Minibinder design against N-(5'-phosphoribosyl)anthranilate isomerase

A tryptophan on a loop is the most distinctive residue of this site, which also spans helices and strands of N-(5'-phosphoribosyl)anthranilate isomerase from a Gammaproteobacteria bacterium. All structures and binding effects described here were computed, and none was measured.

Target sequence: MPTMSVVVKFCGITTVEDAIHSVDFGCNAIGLNFYEHSRRLVSLKTAEAIVRSIGNSVKTVAVFVDPEVEEVMRVVKEVRVDYLQFHGDESAAFCEQFQVPFVKAISVTEGFDFDEFSDKYRRARALMLDSSAGVDRGGTGTTFDWALWPKGAKQRIILAGGLDETNVAQAIQQTNPWAVDVASGIEKDGGPAKDAQKMEAFMNEVLRVGG

Starting binder, 94 residues: MAKLTIEEAQKKFEEALKEFKEAKKLLEKGDANLEEALRRFFKAAKLLREIMNVEGEDPKAWAKEHLPELLAAHREVQIKINQILFPYDEDDDD

In silico complex, binder last:
């Protein structure tokens, strides 16, 4: 009987303190956001400091939304992240050019065709399915999308969107994903700084459902 | 955060270090032990966080002296967990 373990990614890390907490609570990857309009935007200097502070303890993922080539290359050269994450309308060719493994994310909407998405981005190290919950709804970002979760896919799939400590166990049980991703569900009110108690509670729920 | 005496912190430190070492041993035996290793790892990590958050001058001084060993044990186990979860990527063909 195979033992299943779910990867946990804490996204939108903006400080060395929150990165160290991520390591201490046992998450497997952190996201650093380089999209200029993100509330979680991190400077190159801060991102480099974060990566230095955690070393090889967790994987680091640089997050972009429709970036310019030069923007991505600068991050790759200066920050030395483990993965790139493209969350916009980037083509497969665009994602593939940087010699760094990448994650391709898509917001699941009406008419979403997983087989088409998976084939188009077949070179992605992982795919992320994001259920963009409305601004007025926190933490309950469960959606009709979980019923659409692909079974038998050969690529690693990250479940994202609206997760927090109240719903992540249900999400894992329904989808059996390779990974879960959380950003706002572990933030202090008003973010983008993370709430250590929410980070710990999230990890405790992931562990509980696995045991 | 809970107030701990140095004696209570020492007991938690010893338990956490033991659990990290046992988790490491389980992971060295192979992936079949991952679930049990994770349970031990998170138990130890919770004890580590309690020690990190001690209050009072003398308990804080004690923690500052002892945390480096416990943090190193934590990192060692975390690295092994990630090696299992992110297998060597250079030749990862579908």
């Amino acid at each position: 009987m195979p033992t299943m373990s779910v990867v946990v990614k804490f996204c939108g890390i903006t400080t060395v303190e929150d990165a160290i907490h991520s390591v201490d609570f046992g998450c497997n990857a952190i996201g650093l956001n380089f999209y200029e309009h993100s509330r979680r935007l991190v400077s190159l200097k801060t991102a480099e400091a974060i990566v230095r502070s955690i070393g090889n303890s967790v994987k680091t993922v640089a997050v972009f939304v429709d970036p310019e080539v030069e923007e991505v290359m600068r991050v790759v050269k200066e920050v030395r992240v483990d993965y790139l994450q493209f969350h916009g309308d980037e083509s497969a060719a665009f994602c593939e050019q940087f010699q760094v493994p990448f994650v391709k994310a898509i917001s699941v909407t009406e008419g979403f065709d997983f087989d088409e998405f998976s084939d188009k981005y077949r070179r992605a190290r992982a795919l992320m399915l994001d259920s963009s919950a409305g601004v007025d709804r926190g933490g309950t970002g469960t959606t009709f999308d979980w019923a659409l979760w692909p079974k038998g896919a050969k690529q690693r799939i990250i479940l994202a969107g609206g997760l927090d400590e109240t719903n992540v166990a249900q999400a894992i049980q329904q989808t059996n994903p390779w990974a879960v991703d959380v950003a706002s569900g572990i933030e202090k009110d008003g973010g983008p700084a993370k709430d250590a108690q929410k980070m710990e509670a999230f990890m405790n729920e992931v562990l509980r459902v696995g045991g | 955060m809970a107030k701990l005496t140095i004696e209570e912190a020492q007991k938690k430190f010893e338990e956490a270090l033991k659990e990290f070492k046992e988790a490491k041993k389980l992971l060295e035996k192979g992936d079949a032990n991952l679930e049990e290793a994770l349970r031990r790892f998170f138990k130890a990590a919770k004890l580590l966080r309690e020690i990190m958050n001690v209050e009072g001058e003398d308990p804080k001084a004690w923690a500052k002296e002892h945390l480096p060993e416990l943090l190193a044990a934590h990192r060692e186990v975390q690295i092994k967990i990630n090696q299992i979860l992110f297998p060597y990527d250079e030749d990862d063909d579908d």

The starting binder met that tryptophan, W178, with F86 of its third helix, which also presented H74, Q78, N82 and L85. From its second helix, F42 lay against target L207 and R49 against target F25, while D89, on a loop, formed a salt bridge with target R125. Each candidate was built on, and compared with, the best design so far, called the working design. All mutations were in the binder.

1. N82->F and L85->F put aromatic rings on the third helix. N82 had hydrogen-bonded to target N28 and the backbone of target S57, and L85 had rested on target V7. The candidate ranked worse and was dropped. It could not be placed reliably on the target. Phenylalanine cannot replace the amide's hydrogen bonds, though crowding at either position may also have mattered.

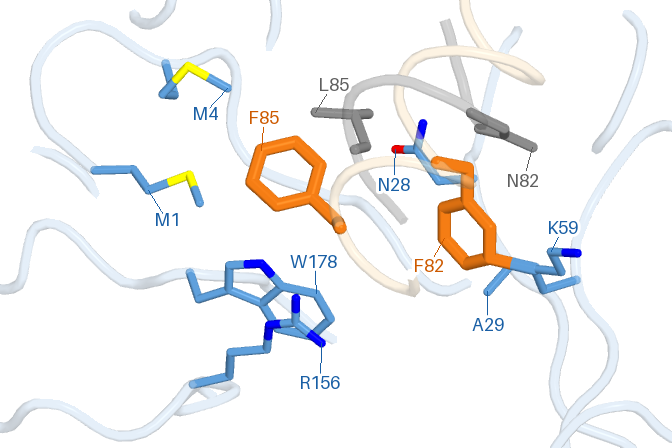
N82->F and L85->F are shown near target M4, N28, K59 and W178, with old side chains gray, new ones orange and target residues blue. In every panel, a dashed line is a polar contact in that particular model; the discussion ignores those that don't recur across predictions.

2. F86->K came with D94->V. F86 had nestled among target V7, N28, K59 and W178, while the terminal D94 had no lasting contact. Predicted affinity decreased, and the starting design stayed. The binding geometry became uncertain. Trading a ring for a positive charge beside target K59 was the likelier cause, although the mutations were not separated.

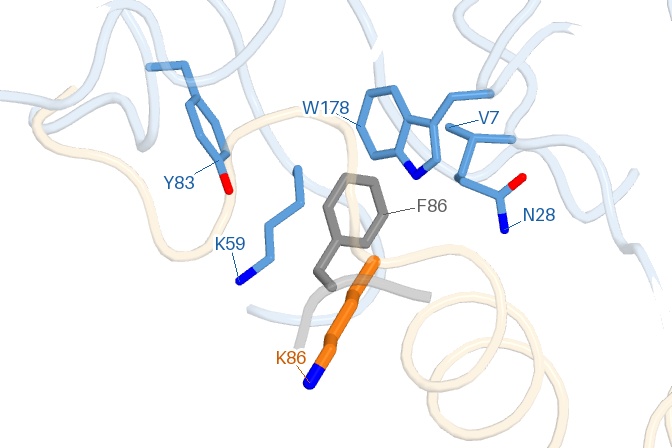
F86->K is overlaid on the earlier pose, among target V7, N28, K59, Y83 and W178.

3. L34->T altered a second-helix residue that made no consistent contact with the target. The ranking was essentially unchanged, and the mutation was not kept. Threonine also stayed clear of the target, which probably explained the indifference.

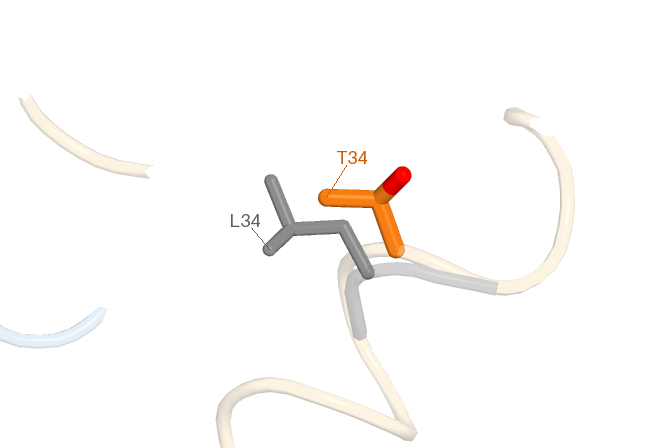
L34->T is shown with the old binder overlaid on the new pose and no target residue near enough to draw.

4. L34->K and Q78->K introduced lysines. L34 had been away from the interface, whereas Q78 had lain against target G26 and hydrogen-bonded to the backbone of target C27. The pair was predicted to impair binding and was discarded. No dependable pose emerged. A charge may have been hard to accommodate so close to the target's backbone, but K34 could have contributed.

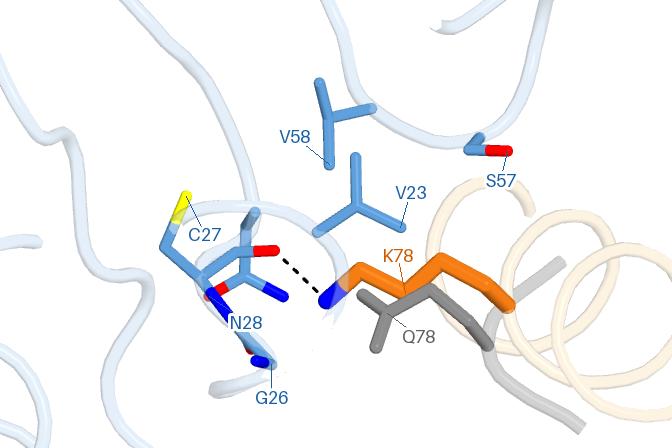
Q78->K is shown beside target V23, G26, C27 and S57.

5. N82->R, on its own, replaced the amide that bonded to target N28 and S57. This candidate was predicted to bind more weakly and was set aside. Its position on the target was unresolved. Arginine can donate hydrogen bonds too, so the site seemed to need asparagine's short reach or neutrality as well as its polarity.

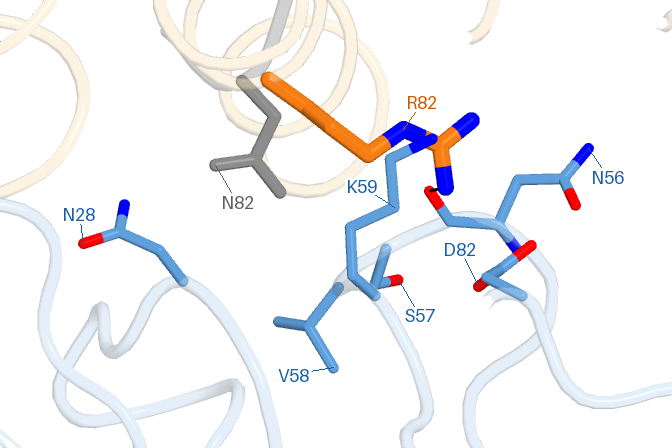
N82->R is shown near target N28, S57, V58 and K59.

6. R49->Y and Q78->R touched both interface helices. R49 had leaned on target F25, and Q78 on the target's G26–C27 loop. The combination ranked worse, and neither mutation was retained. The model gave no trustworthy arrangement. A positive charge at 78 had again accompanied a setback, but the loss of R49 was an equally possible cause.

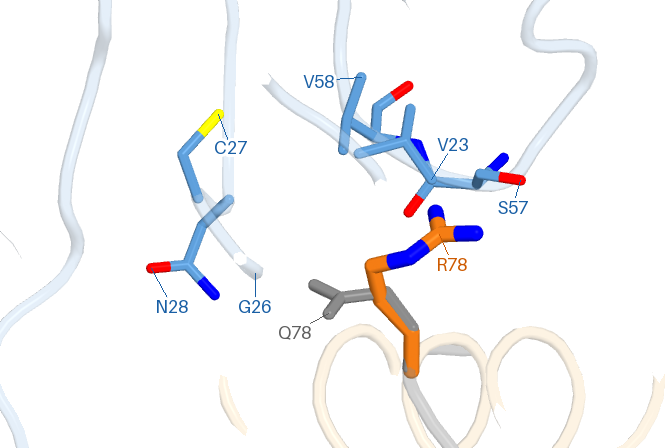
Q78->R is overlaid on the earlier pose, beside target V23, G26, C27 and S57.

7. R75->L changed a third-helix residue that only grazed target S57. The mutation was expected to hurt, so arginine stayed. The complex lost its well-defined pose, which so faint a contact did not readily explain.

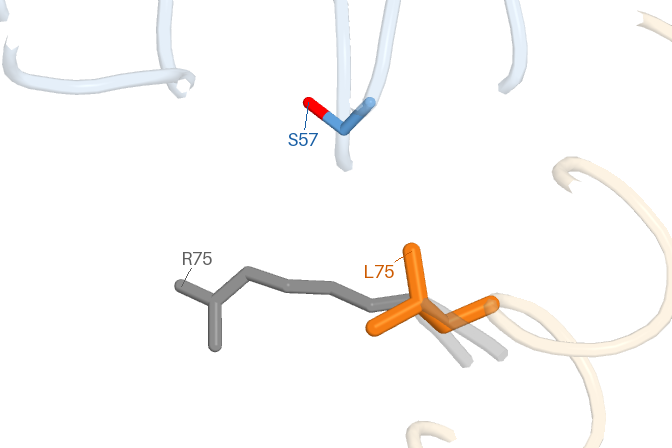
R75->L is shown next to target S57.

8. I79->S and P87->G changed residues at the fringe of the interface. I79, on the third helix, had brushed target N56, and P87, in the following loop, had brushed target R156. Predicted affinity increased, and this became the working design. The new residues were just as marginal, but binder N82 now packed against target N28, and the backbone of binder F86 hydrogen-bonded to target R156. Glycine may have freed the helix end to settle, or serine may have suited its polar neighbor better; neither was tested alone.

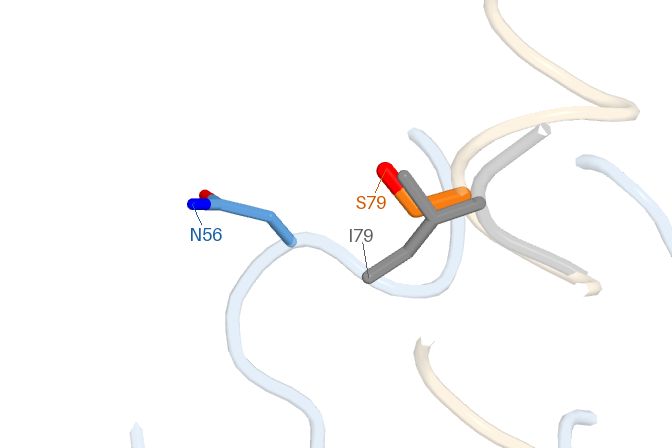
I79->S is shown next to target N56.

9. F86->N removed the ring lying among target V7, N28, K59, Y83 and W178. The candidate ranked far worse and was rejected. No convincing pose remained. This time the loss was attributable to position 86 alone, and together with the lysine candidate it suggested that this partly aromatic patch needed a large nonpolar side chain.

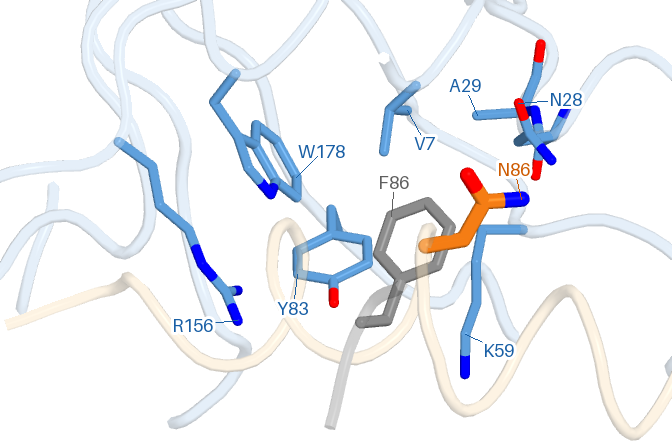
F86->N is overlaid on the earlier pose, among target V7, K59, Y83 and W178.

10. D31->E lengthened an acidic loop residue that had no regular partner on the target. Predicted binding held about level, and the working design kept D31. Glutamate found no partner either, as might be expected of a conservative change outside the interface.

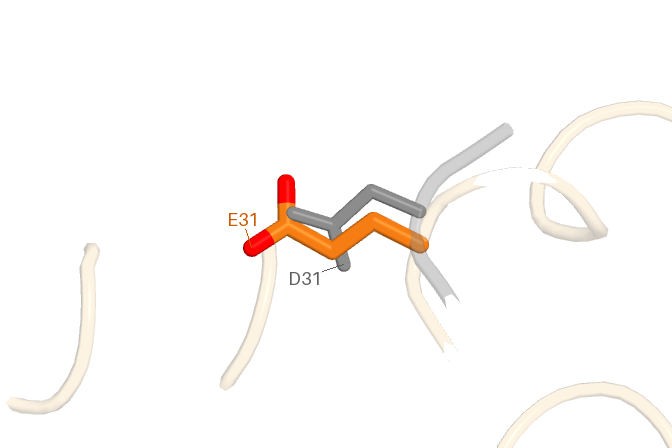
D31->E is shown with no target residue close enough to draw.

11. N82->K and L85->R added positive charges to the third helix. N82 had been bonding to the side chain of target N28 and the backbones of target N28 and S57, and L85 had covered target V7. The pair was predicted to bind far more weakly and was abandoned. The binder's placement became doubtful. Broken hydrogen bonds, a charge against valine and repulsion from target K59 were all plausible contributors.

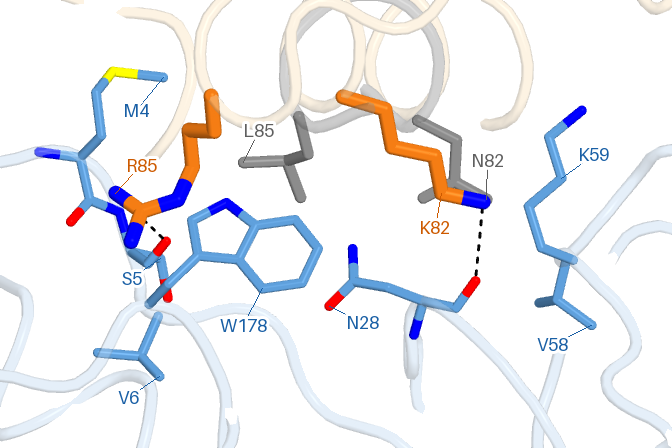
N82->K and L85->R are shown near target M4, S5, N28, K59 and W178.

12. R49->K kept the charge but changed the group carrying it. In the working design, R49 lay on target F25, hydrogen-bonded to the backbone of target D24 and formed a salt bridge with target E200. The swap was predicted to impair binding and was not adopted. It yielded no reliable pose. Arginine's flat, branched tip can probably serve these partners together in a way that lysine's amine cannot.

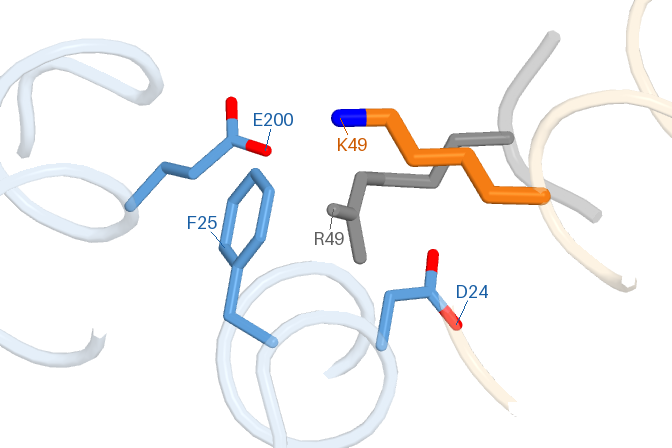
R49->K is shown with target D24, F25 and E200.

13. Q78->L exchanged an amide for a hydrocarbon where glutamine had touched target G26 and bonded to the backbone of target C27. The candidate ranked far better and became the working design. Leucine packed against target V23, G26, S57 and V58. Binder Y88 and the backbone of binder L85 also engaged target R156, while binder N82 lost its bond to the target N28 backbone and binder D89 its bond to target Y83. Filling the space between the valines apparently outweighed the hydrogen bonds given up.

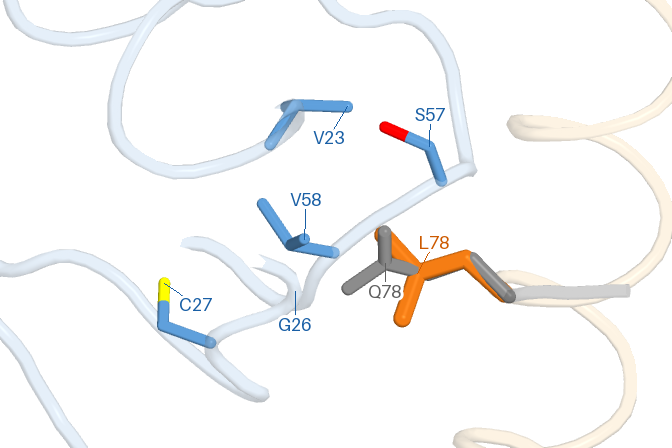
Q78->L is shown among target V23, G26, C27, S57 and V58.

14. L78->S put a small polar residue where leucine had met target V23, G26, S57 and V58. Predicted affinity decreased sharply, and leucine was retained. The pose could no longer be trusted. Serine was presumably too short and too polar to fill this hollow.

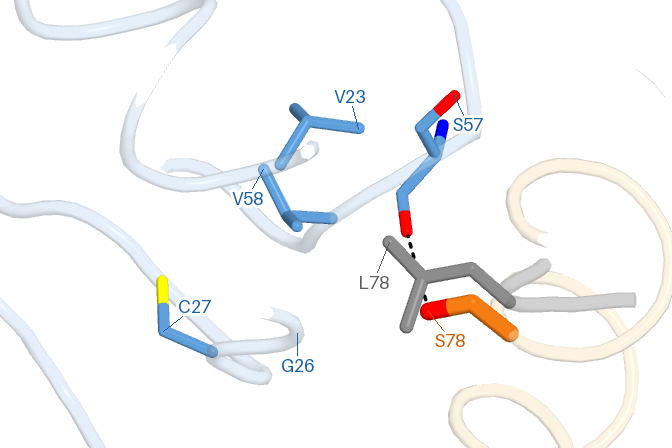
L78->S is shown among target V23, G26, S57 and V58.

15. L78->A was paired with Y88->R. L78 had occupied that same hollow, and Y88, in the loop after the third helix, had rested against target R156. The mutations were expected to hurt greatly and were not carried forward. Alanine only skimmed target S57, R88 scarcely reached target R156, and binder R75 lost its packing on target S57. An emptied hollow and repulsion between arginines could both have contributed.

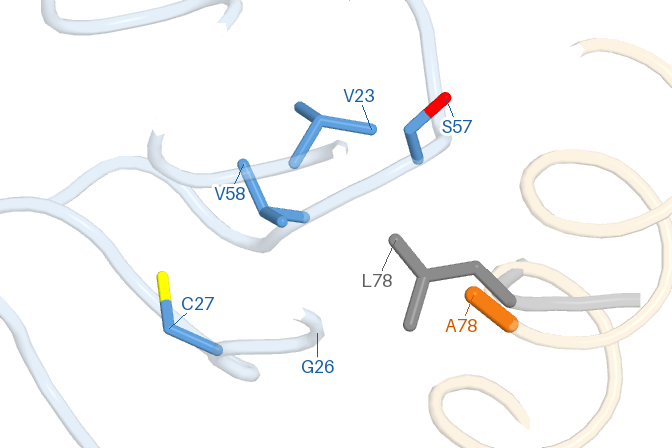
L78->A is shown among target V23, G26, S57 and V58.

16. L78->A was next combined with I81->Q, again removing the leucine from between the target's valines and changing a third-helix residue that had hardly met target N28. This candidate ranked worse, leaving the working design in place. A78 made no persistent contact, binder H74 came away from target V23 and D24, and binder R75 lost a bond to the target S53 backbone. Meanwhile Q81 reached target M4, and binder E35 engaged target M4 and S5. These gains near the target's N-terminus seemed insufficient to make up for the missing leucine.

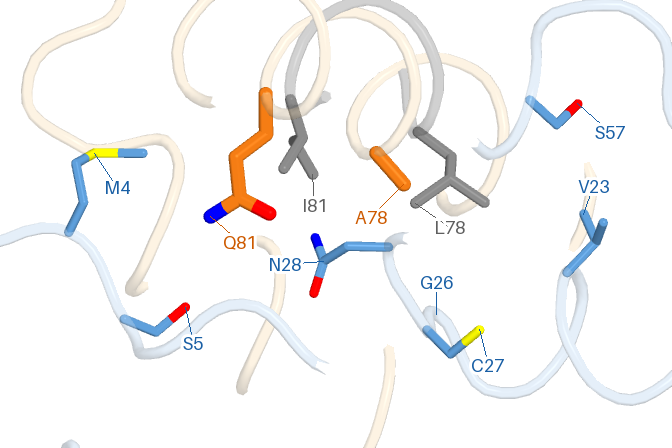
L78->A and I81->Q are shown near target M4, S5, V23, G26 and S57.

17. L34->F and L38->K changed the second helix, where L34 by now packed against target M4 and L38 lightly touched target S5. The pair was predicted to improve binding and was kept. K38 hydrogen-bonded to target S5 and the backbone of the terminal G211, binder E35 also bonded to S5, and F34 only brushed that serine. Polar partners for the target's chain ends were a likely explanation, though lysine was never tested without F34.

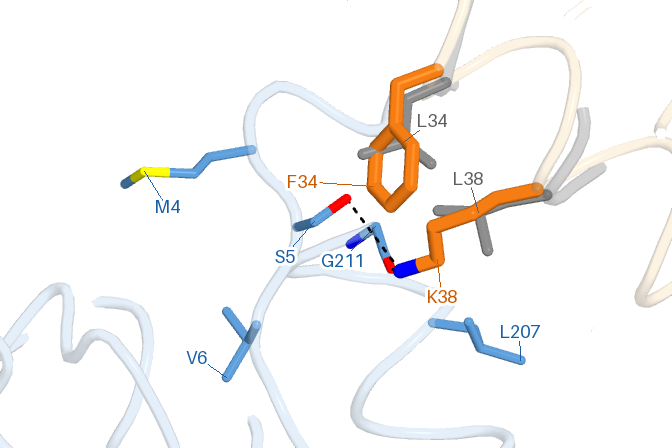
L34->F and L38->K are shown near target M4, S5, L207 and G211.

That last candidate was the best overall, carrying L34->F, L38->K, Q78->L, I79->S and P87->G. It ranked far better than the start, and its interface was predicted with confidence.

Final binder: MAKLTIEEAQKKFEEALKEFKEAKKLLEKGDANFEEAKRRFFKAAKLLREIMNVEGEDPKAWAKEHLPELLAAHREVLSKINQILFGYDEDDDD

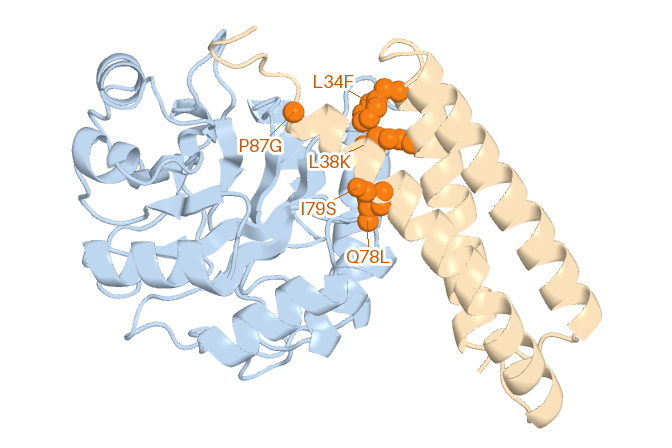
The final complex is shown with the target pale blue, the binder pale orange and side chains that differ from the start as orange spheres.

For this target, the predictions favored nonpolar anchors on the binder's third helix: leucine at 78, against target V23, G26, S57 and V58, and phenylalanine at 86, against target V7, Y83, W178 and their neighbors. Between them they favored asparagine at 82, bonding to target N28 and the S57 backbone. Arginine was preferred to lysine at 49, facing target D24, F25 and E200, and to leucine at 75, which finally bonded to the target S53 backbone.

Support was less direct for S79 by target N56, G87 in the loop, and F34 with K38 near the target's termini, since these arrived in pairs. Binder L85 on target V7 was never changed alone. Binder F41 and F42, over target G26 and, for F42, M203 and L207, went untested, as did H74 on target V23 and D24.

The predictions argued against small side chains at 78, polar ones at 86 and long or bulky replacements at 82. Every candidate with a new positive charge at 78, 82, 85, 86 or 88 ranked worse, although most of those carried a second mutation.